# Shaping a minibinder against a plant thioesterase domain

The starting design is an 85-residue minibinder that lays one strand alongside a strand of its target, a thioesterase domain-containing protein from flowering plants (Mesangiospermae). However plausible they look, all structures and binding effects described here are computed, not measured.

Target sequence: MDLESVKRYLETGGYEEDKNASTIEKMPLRFFERFIMQGLHIDLIEPGRVVCSMKVPPRLLNGGNFLHGGATATLVDLVGSAAIFTVGAPATGVSVEINVSYLDAAFADEEIEIEARVLRVGKAVGVVSVELKKKKTGKIIAQGRHTKYLAVPSKL

Starting design: SGLRLIITATIYLSNDPDDDFENMKRVFDAVDRAMRRSADALAADGDNDDAEFVFILTLIDEDGNVVTLTHNFSPAFLRILRESS

Structure prediction before any mutation:
Amino acid sequence: MDLESVKRYLETGGYEEDKNASTIEKMPLRFFERFIMQGLHIDLIEPGRVVCSMKVPPRLLNGGNFLHGGATATLVDLVGSAAIFTVGAPATGVSVEINVSYLDAAFADEEIEIEARVLRVGKAVGVVSVELKKKKTGKIIAQGRHTKYLAVPSKL
Amino acid sequence: SGLRLIITATIYLSNDPDDDFENMKRVFDAVDRAMRRSADALAADGDNDDAEFVFILTLIDEDGNVVTLTHNFSPAFLRILRESS
Repeated sequence: MDLESVKRYLETGGYEEDKNASTIEKMPLRFFERFIMQGLHIDLIEPGRVVCSMKVPPRLLNGGNFLHGGATATLVDLVGSAAIFTVGAPATGVSVEINVSYLDAAFADEEIEIEARVLRVGKAVGVVSVELKKKKTGKIIAQGRHTKYLAVPSKL
Repeated sequence: SGLRLIITATIYLSNDPDDDFENMKRVFDAVDRAMRRSADALAADGDNDDAEFVFILTLIDEDGNVVTLTHNFSPAFLRILRESS
């Protein structure tokens, strides 16, 4: 995808595409994307790297008043996918595995930074790392690895 | 060394995004509660400092595509989860 299409993907939470039953519409956790997209800022988009930030809103809190683990996993999915798309990977790729290590909590009203970096994009597989940290202190909240299969079988 | 606790779940995704959102939220909330109870029990025995918790979620869509989400919760994170309620 070109960088303008990646920006649109992030602004819509991956929800927009439509025609021909794109595999993007079936990506895991994207049901959270509309819920999460409110308040997500795009700070940087460049080939192989995407940086976003958000202030943790009340709607994404768990019972302990910090960022819900499902929201963290969705950010790994969404921002990680965007980074893979910046290096020309097709939007038709499918997630194979998302692996997240939860290291610290982000509480209500804290601002977090989500940084995705492509580790590898080959013919069949793309791998991206995603790191969430408290923007003010730099303390790492979570580290994720997202693996996508890029050679998607024809839909027709 | 230390204890490693594993929970697994499978969610079959549907056509209805609102239902899928509620199911996903319900599952994650249940896992949070289970982790909190386990962390409390381990803290009572003094085992909590080294314990880790792993939640493996399998999502299956209507076409049969499968994705695995692995959530590794560190001992430091479990302590925060226990103390935050």

The binder's third strand and the following loop make backbone hydrogen bonds to target Val96, Ile98, Val100 and Tyr102. The binder's first helix rests against target Leu29, Phe31, Phe32 and Phe35, and reaches the stretch from His68 to Gly70. Its second helix covers target Phe66 and the segment from Tyr102 to Ala105.

Each round makes one mutation in the current lead, meaning the best design so far.

## Round 1: M24I

Binder Met24, in the first helix, lies against target Leu29 and Phe32. What M24I does to predicted binding is leave it about as it is, so the mutation is not kept.

The shorter, branched isoleucine has no steady contact with the target, which suggests that the methionine's packing contributes little in this pose.

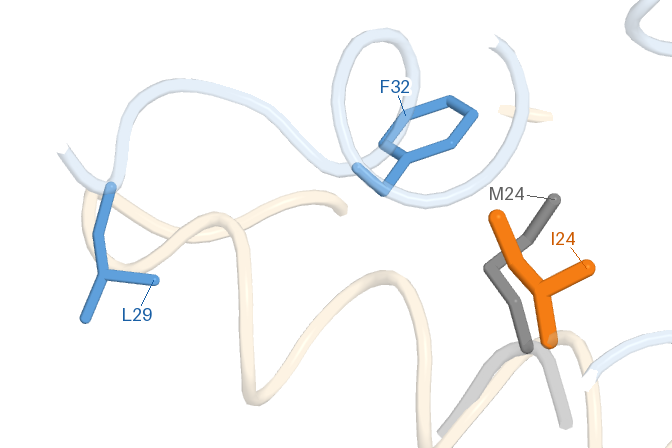
M24I near target Leu29 and Phe32, with the old side chain in gray, the new one in orange and target residues in blue. The close-ups each come from a single predicted structure, whose polar contacts are dashed; a bond that most other predictions lack is treated as absent in the text.

## Round 2: D63E

Binder Asp63 sits in a loop and forms a salt bridge with target Lys26. With D63E introduced, predicted affinity holds steady, and the starting design remains the current lead.

Glutamate preserves the charge but finds no lasting partner. The bridge is probably worth little, as is common where water competes for charged groups.

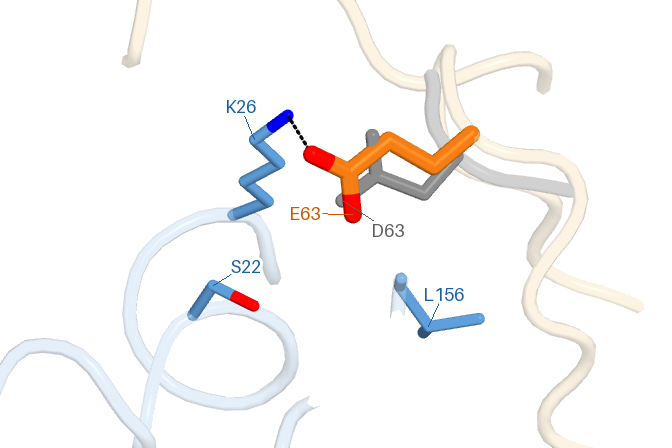
D63E with target Ser22, Lys26 and Leu156.

## Round 3: F77Y

Binder Phe77, in the second helix, touches target Phe66, Tyr102, Leu103 and Asp104. As a result of F77Y, computed affinity increases, and the mutation is carried forward.

Tyrosine retains these contacts except Leu103, while binder Asp63 loses its salt bridge. A ring with a polar tip may suit this partly aromatic, partly polar patch, but no new hydrogen bond appears to explain the gain.

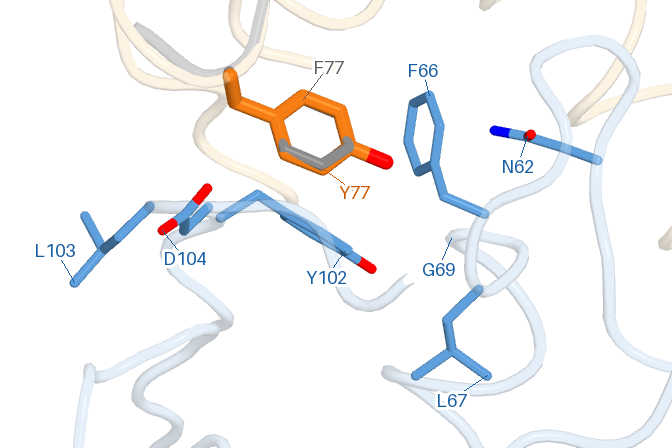
F77Y among target Phe66, Tyr102, Leu103 and Asp104.

## Round 4: P17E

Binder Pro17, early in the first helix, leans on target Phe31. With P17E, the design is predicted to rank below the current lead, so proline stays.

Glutamate forms a salt bridge with target Arg30, and the pose shifts: binder Phe21 meets target Phe31, while binder Leu59 leaves target Leu29. The new charge pair may not make up for proline's rigidity and nonpolar packing.

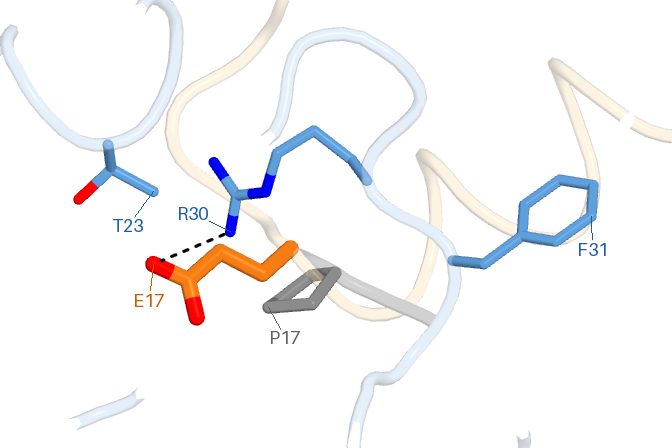
P17E with target Thr23, Arg30 and Phe31.

## Round 5: K25M

Binder Lys25, in the first helix, rests against target His68. The modelled effect of K25M is improved engagement of the target, and this variant becomes the current lead.

Methionine keeps the His68 contact and adds target Gly70, although binder Leu59 parts from target Leu29. An uncharged chain probably settles here more easily than lysine, whose charge is costly to remove from water.

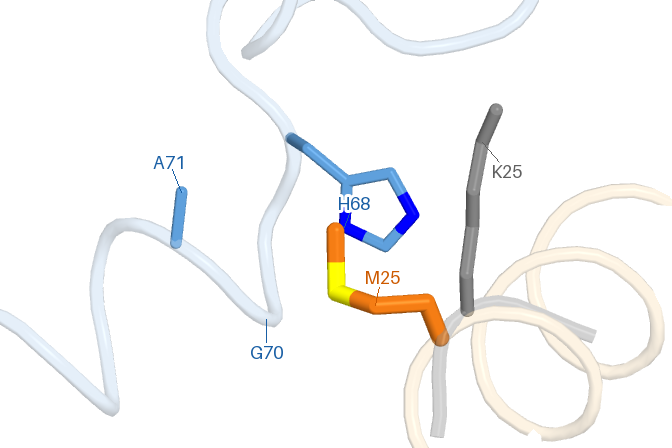
K25M beside target His68, Gly70 and Ala71.

## Round 6: M24I

M24I is now made in a background where binder Met24 has no steady target contact. When it is modelled, the complex is essentially unaffected, and methionine is retained.

Isoleucine does not engage the target either, so there seems to be little to gain or lose in this pose.

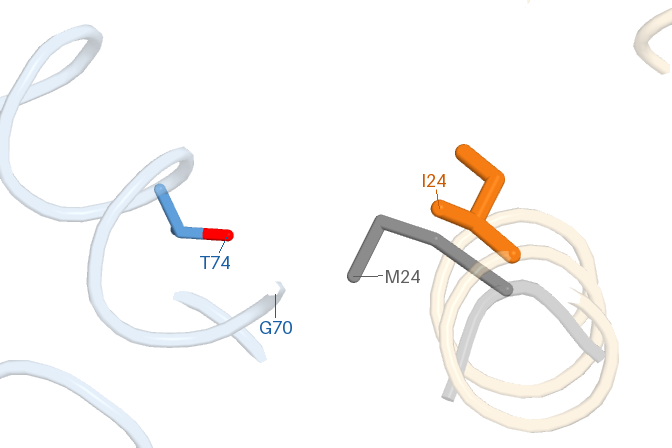
M24I with target Gly70 and Thr74.

## Round 7: F21W

Binder Phe21, in the first helix, nestles among target Phe31, Phe32, Phe35 and Ile36. What F21W does to predicted binding is weaken it, and the mutation is dropped.

Tryptophan touches only Phe35 and Ile36, and binder His71 loses a hydrogen bond to target Tyr102. The larger ring probably fits this cluster less well: extra hydrophobic surface helps only when the shape matches.

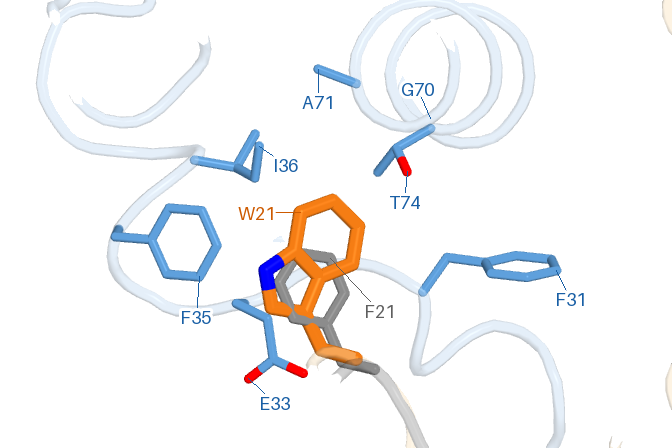
F21W among target Phe31, Phe35 and Ile36.

## Round 8: M25R

Binder Met25 lies against target His68 and Gly70. With M25R introduced, predicted affinity falls sharply, so methionine stays.

Arginine instead hydrogen-bonds to the backbone of target Arg59 and Leu61, and the pose shifts. Binder Met24 gains target Phe32, but binder Phe21 loses target Ile36, and binder His71 its bond to target Tyr102. Since both lysine and arginine rank below methionine, positive charge seems poorly suited here.

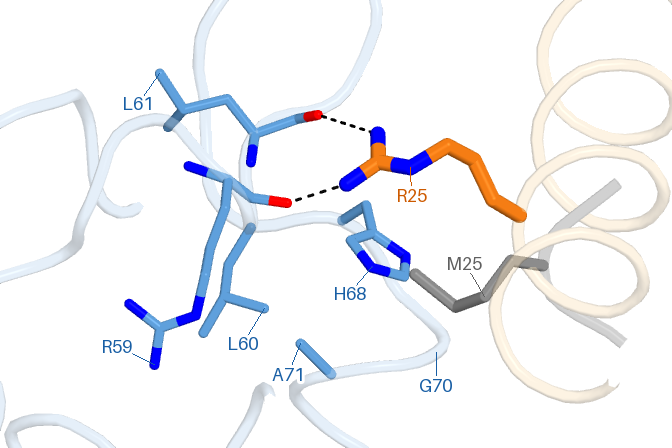
M25R with target Arg59, Leu61, His68 and Gly70.

## Round 9: A51T

Binder Ala51 lies in a loop away from the interface. Following A51T, computed affinity holds, and the current lead is unchanged.

Threonine is also out of the target's reach, which likely explains why its added bulk and hydroxyl make no clear difference.

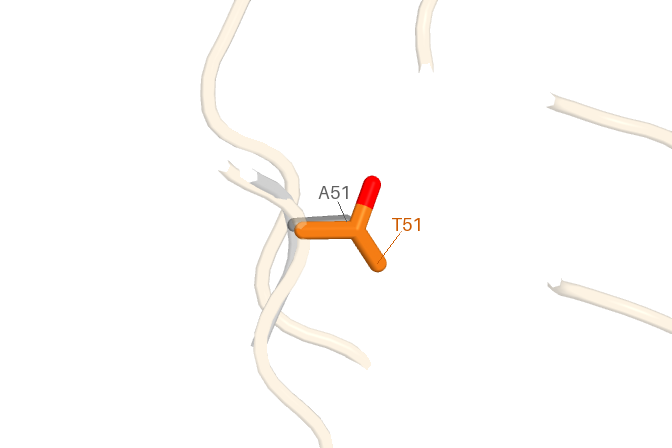
A51T, with no target residue close enough to be drawn.

## Round 10: D18N

Binder Asp18, in the first helix, touches target Phe31. With D18N, the design is expected to rank alongside the current lead, and the mutation is not adopted.

Asparagine keeps that contact and hydrogen-bonds to the backbone of target Pro28, Phe31 and Phe32. These bonds may simply replace bonds to water, leaving little net benefit.

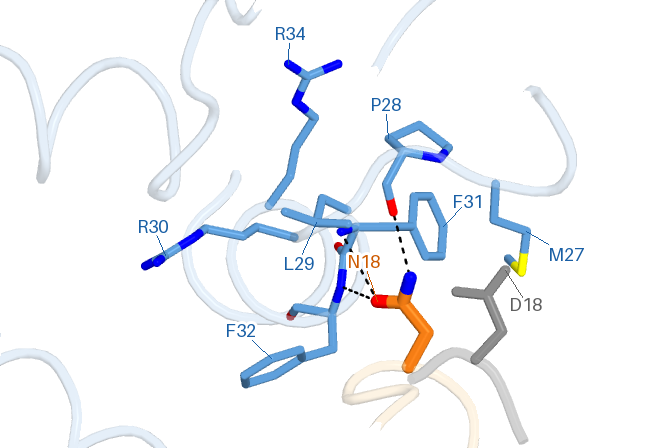
D18N near target Pro28, Phe31 and Phe32.

## Round 11: I80K

Binder Ile80, in the second helix, sits against target Phe66, Asp104 and Ala105. The predicted effect of I80K is reduced engagement of the target, so isoleucine remains.

Lysine still touches Phe66 and Ala105 and forms a salt bridge with Asp104. Binder Ser74 gains a hydrogen bond to the backbone of target Leu103, while binder His71 loses its bond to target Tyr102. Compact nonpolar packing is apparently worth more here than a charge pair.

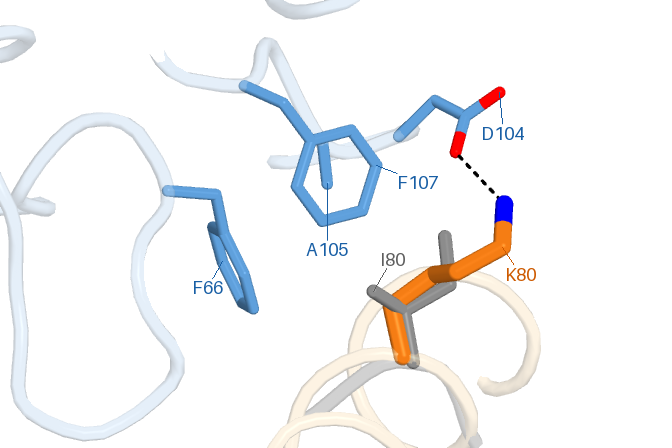
I80K with target Phe66, Asp104, Ala105 and Phe107.

## Round 12: H71M

Binder His71, in the third strand, both touches and hydrogen-bonds to target Tyr102. When H71M is modelled, the complex is stabilized, and the mutation joins F77Y and K25M in the current lead.

Methionine lies against Tyr102 without the hydrogen bond, and the pose shifts. Binder Asp20 gains target Phe32, and binder Met24 gains target Phe35 and Ile36. Meanwhile binder Phe21 leaves target Ile36, and binder Met25 leaves target His68 and Gly70.

The benefit could come from a flexible nonpolar chain beside the ring, or from this wider resettling. It also cautions against blaming the earlier setbacks on the lost histidine bond alone.

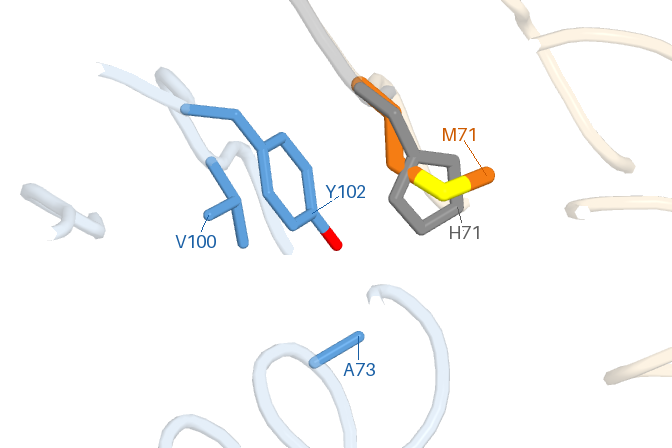
H71M beside target Ala73, Val100 and Tyr102.

## Round 13: S74F

Binder Ser74, in the loop after the third strand, touches target Leu103 and bonds to the backbone of target Tyr102 through both its own backbone and its hydroxyl. What S74F does to predicted binding is weaken it greatly, and serine is kept.

Phenylalanine preserves the backbone pairing and touches target Ser101 and Leu103, but cannot replace the hydroxyl's bond. The contacts that binder Asp20 and Met24 gained in the previous round also vanish. Both the missing hydroxyl and the added bulk may contribute.

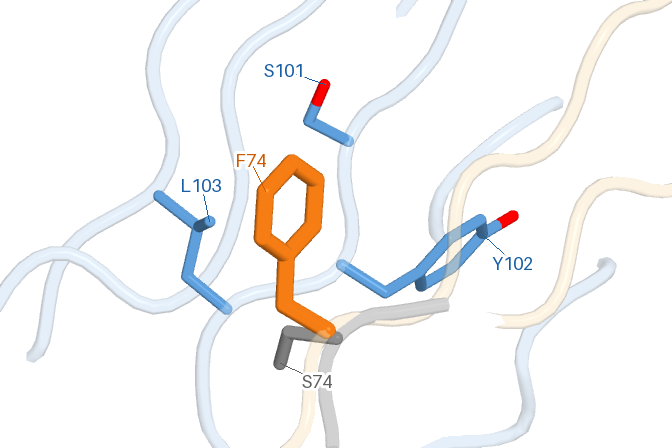
S74F with target Ser101, Tyr102 and Leu103.

## Round 14: F28Y

Binder Phe28, in the first helix, contacts target Ile36, His68, Gly70 and Ala71. With F28Y introduced, predicted affinity holds steady, and the current lead stands.

Tyrosine gives up Ile36 but hydrogen-bonds to target Thr74 and the backbone of Gly70 and Ala71. Binder Phe21 loses target Phe32 and Phe35, and binder Met24 loses target Ile36. The polar gains and packing losses plausibly cancel.

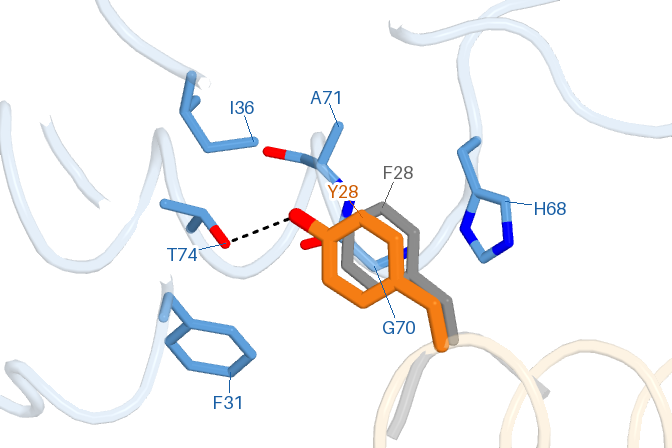
F28Y among target Ile36, His68, Gly70, Ala71 and Thr74.

## Round 15: L13F

Binder Leu13, in the first strand, only grazes target Leu29. After L13F, computed affinity is about the same, so leucine stays.

The new ring makes no steady target contact. Binder Phe21 trades target Phe32 for Phe31, binder Asp20 leaves target Phe32, and binder Met24 leaves target Ile36. The position seems peripheral, and the first helix appears to tolerate some rearrangement.

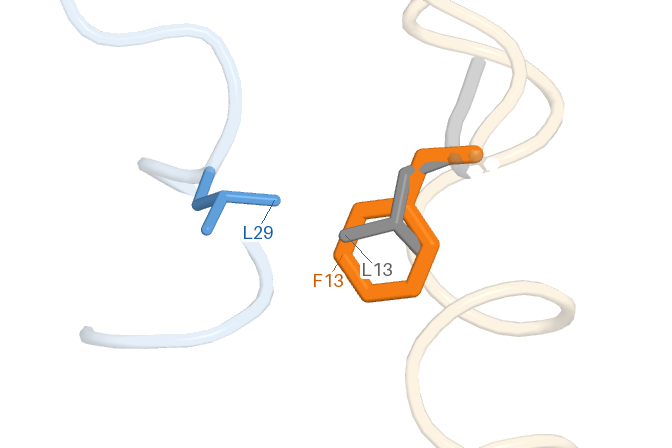
L13F near target Leu29.

## Round 16: D20I

Binder Asp20, in the first helix, forms a salt bridge with target Arg30 and touches target Phe32, but lies near the like charge of target Glu33. With D20I, the design is predicted to rank alongside the current lead, and aspartate is retained.

Isoleucine lies against target Pro28, Leu29 and Phe32. Binder Phe21 moves from target Phe32 to Phe31, binder Met24 loses target Ile36, and binder Leu59 loses target Leu29. New packing and relief from repulsion may roughly offset the lost bridge and contacts.

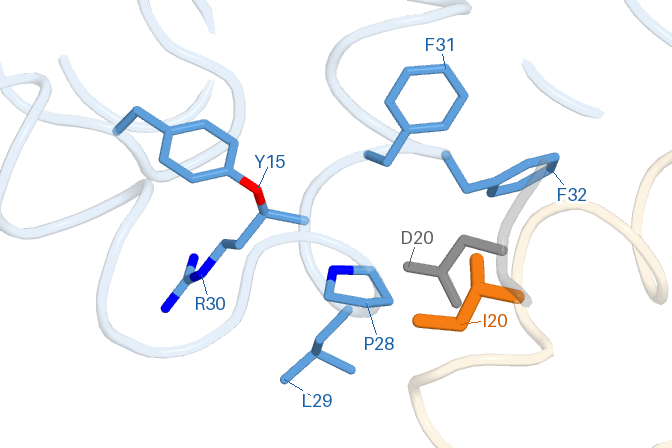
D20I with target Pro28, Leu29, Arg30 and Phe32.

## The resulting design

The best design overall is K25M+H71M+F77Y, from round 12. It is predicted to bind far better than the starting design, and its interface is modelled with confidence.

Final sequence: SGLRLIITATIYLSNDPDDDFENMMRVFDAVDRAMRRSADALAADGDNDDAEFVFILTLIDEDGNVVTLTMNFSPAYLRILRESS

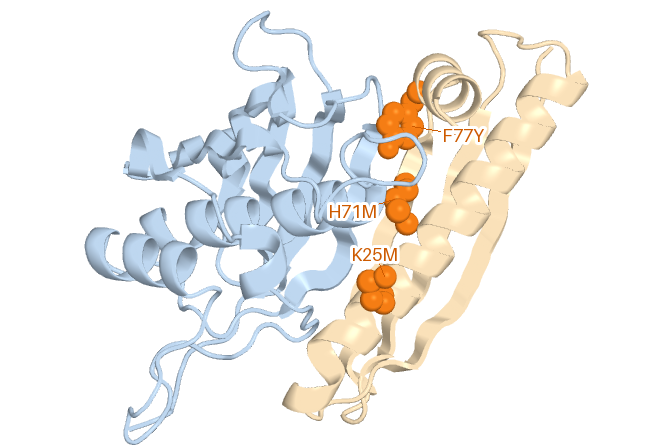
The whole final complex, with the target in pale blue, the binder in pale orange and side chains that differ from the start as orange spheres.

## What this target wants from a binder

The predictions favor a paired strand flanked by largely nonpolar packing. Binder Thr68, Thr70, Asn72 and Ser74 hold the target backbone from Val96 to Tyr102, with small, hydrogen-bonding serine strongly preferred to phenylalanine at 74. Around target Tyr102 and Phe66, the favored binder side chains are flexible methionine at 71, aromatic tyrosine at 77 and nonpolar isoleucine at 80.

On the binder's first helix, Phe21, Met24 and Phe28 cover the target's hydrophobic patch and the surface around its His68. Tyrosine is tolerated at 28, as is isoleucine at 24 in the earlier poses. Proline is favored over glutamate at 17 and uncharged methionine is preferred at 25, although neither keeps a steady target contact in the final pose.

The predictions argue against added bulk at binder positions 21 and 74, and against positive charge at 25 and 80. They also give no reason to value a new salt bridge or hydrogen bond for its own sake, since each must be weighed against the packing it disturbs.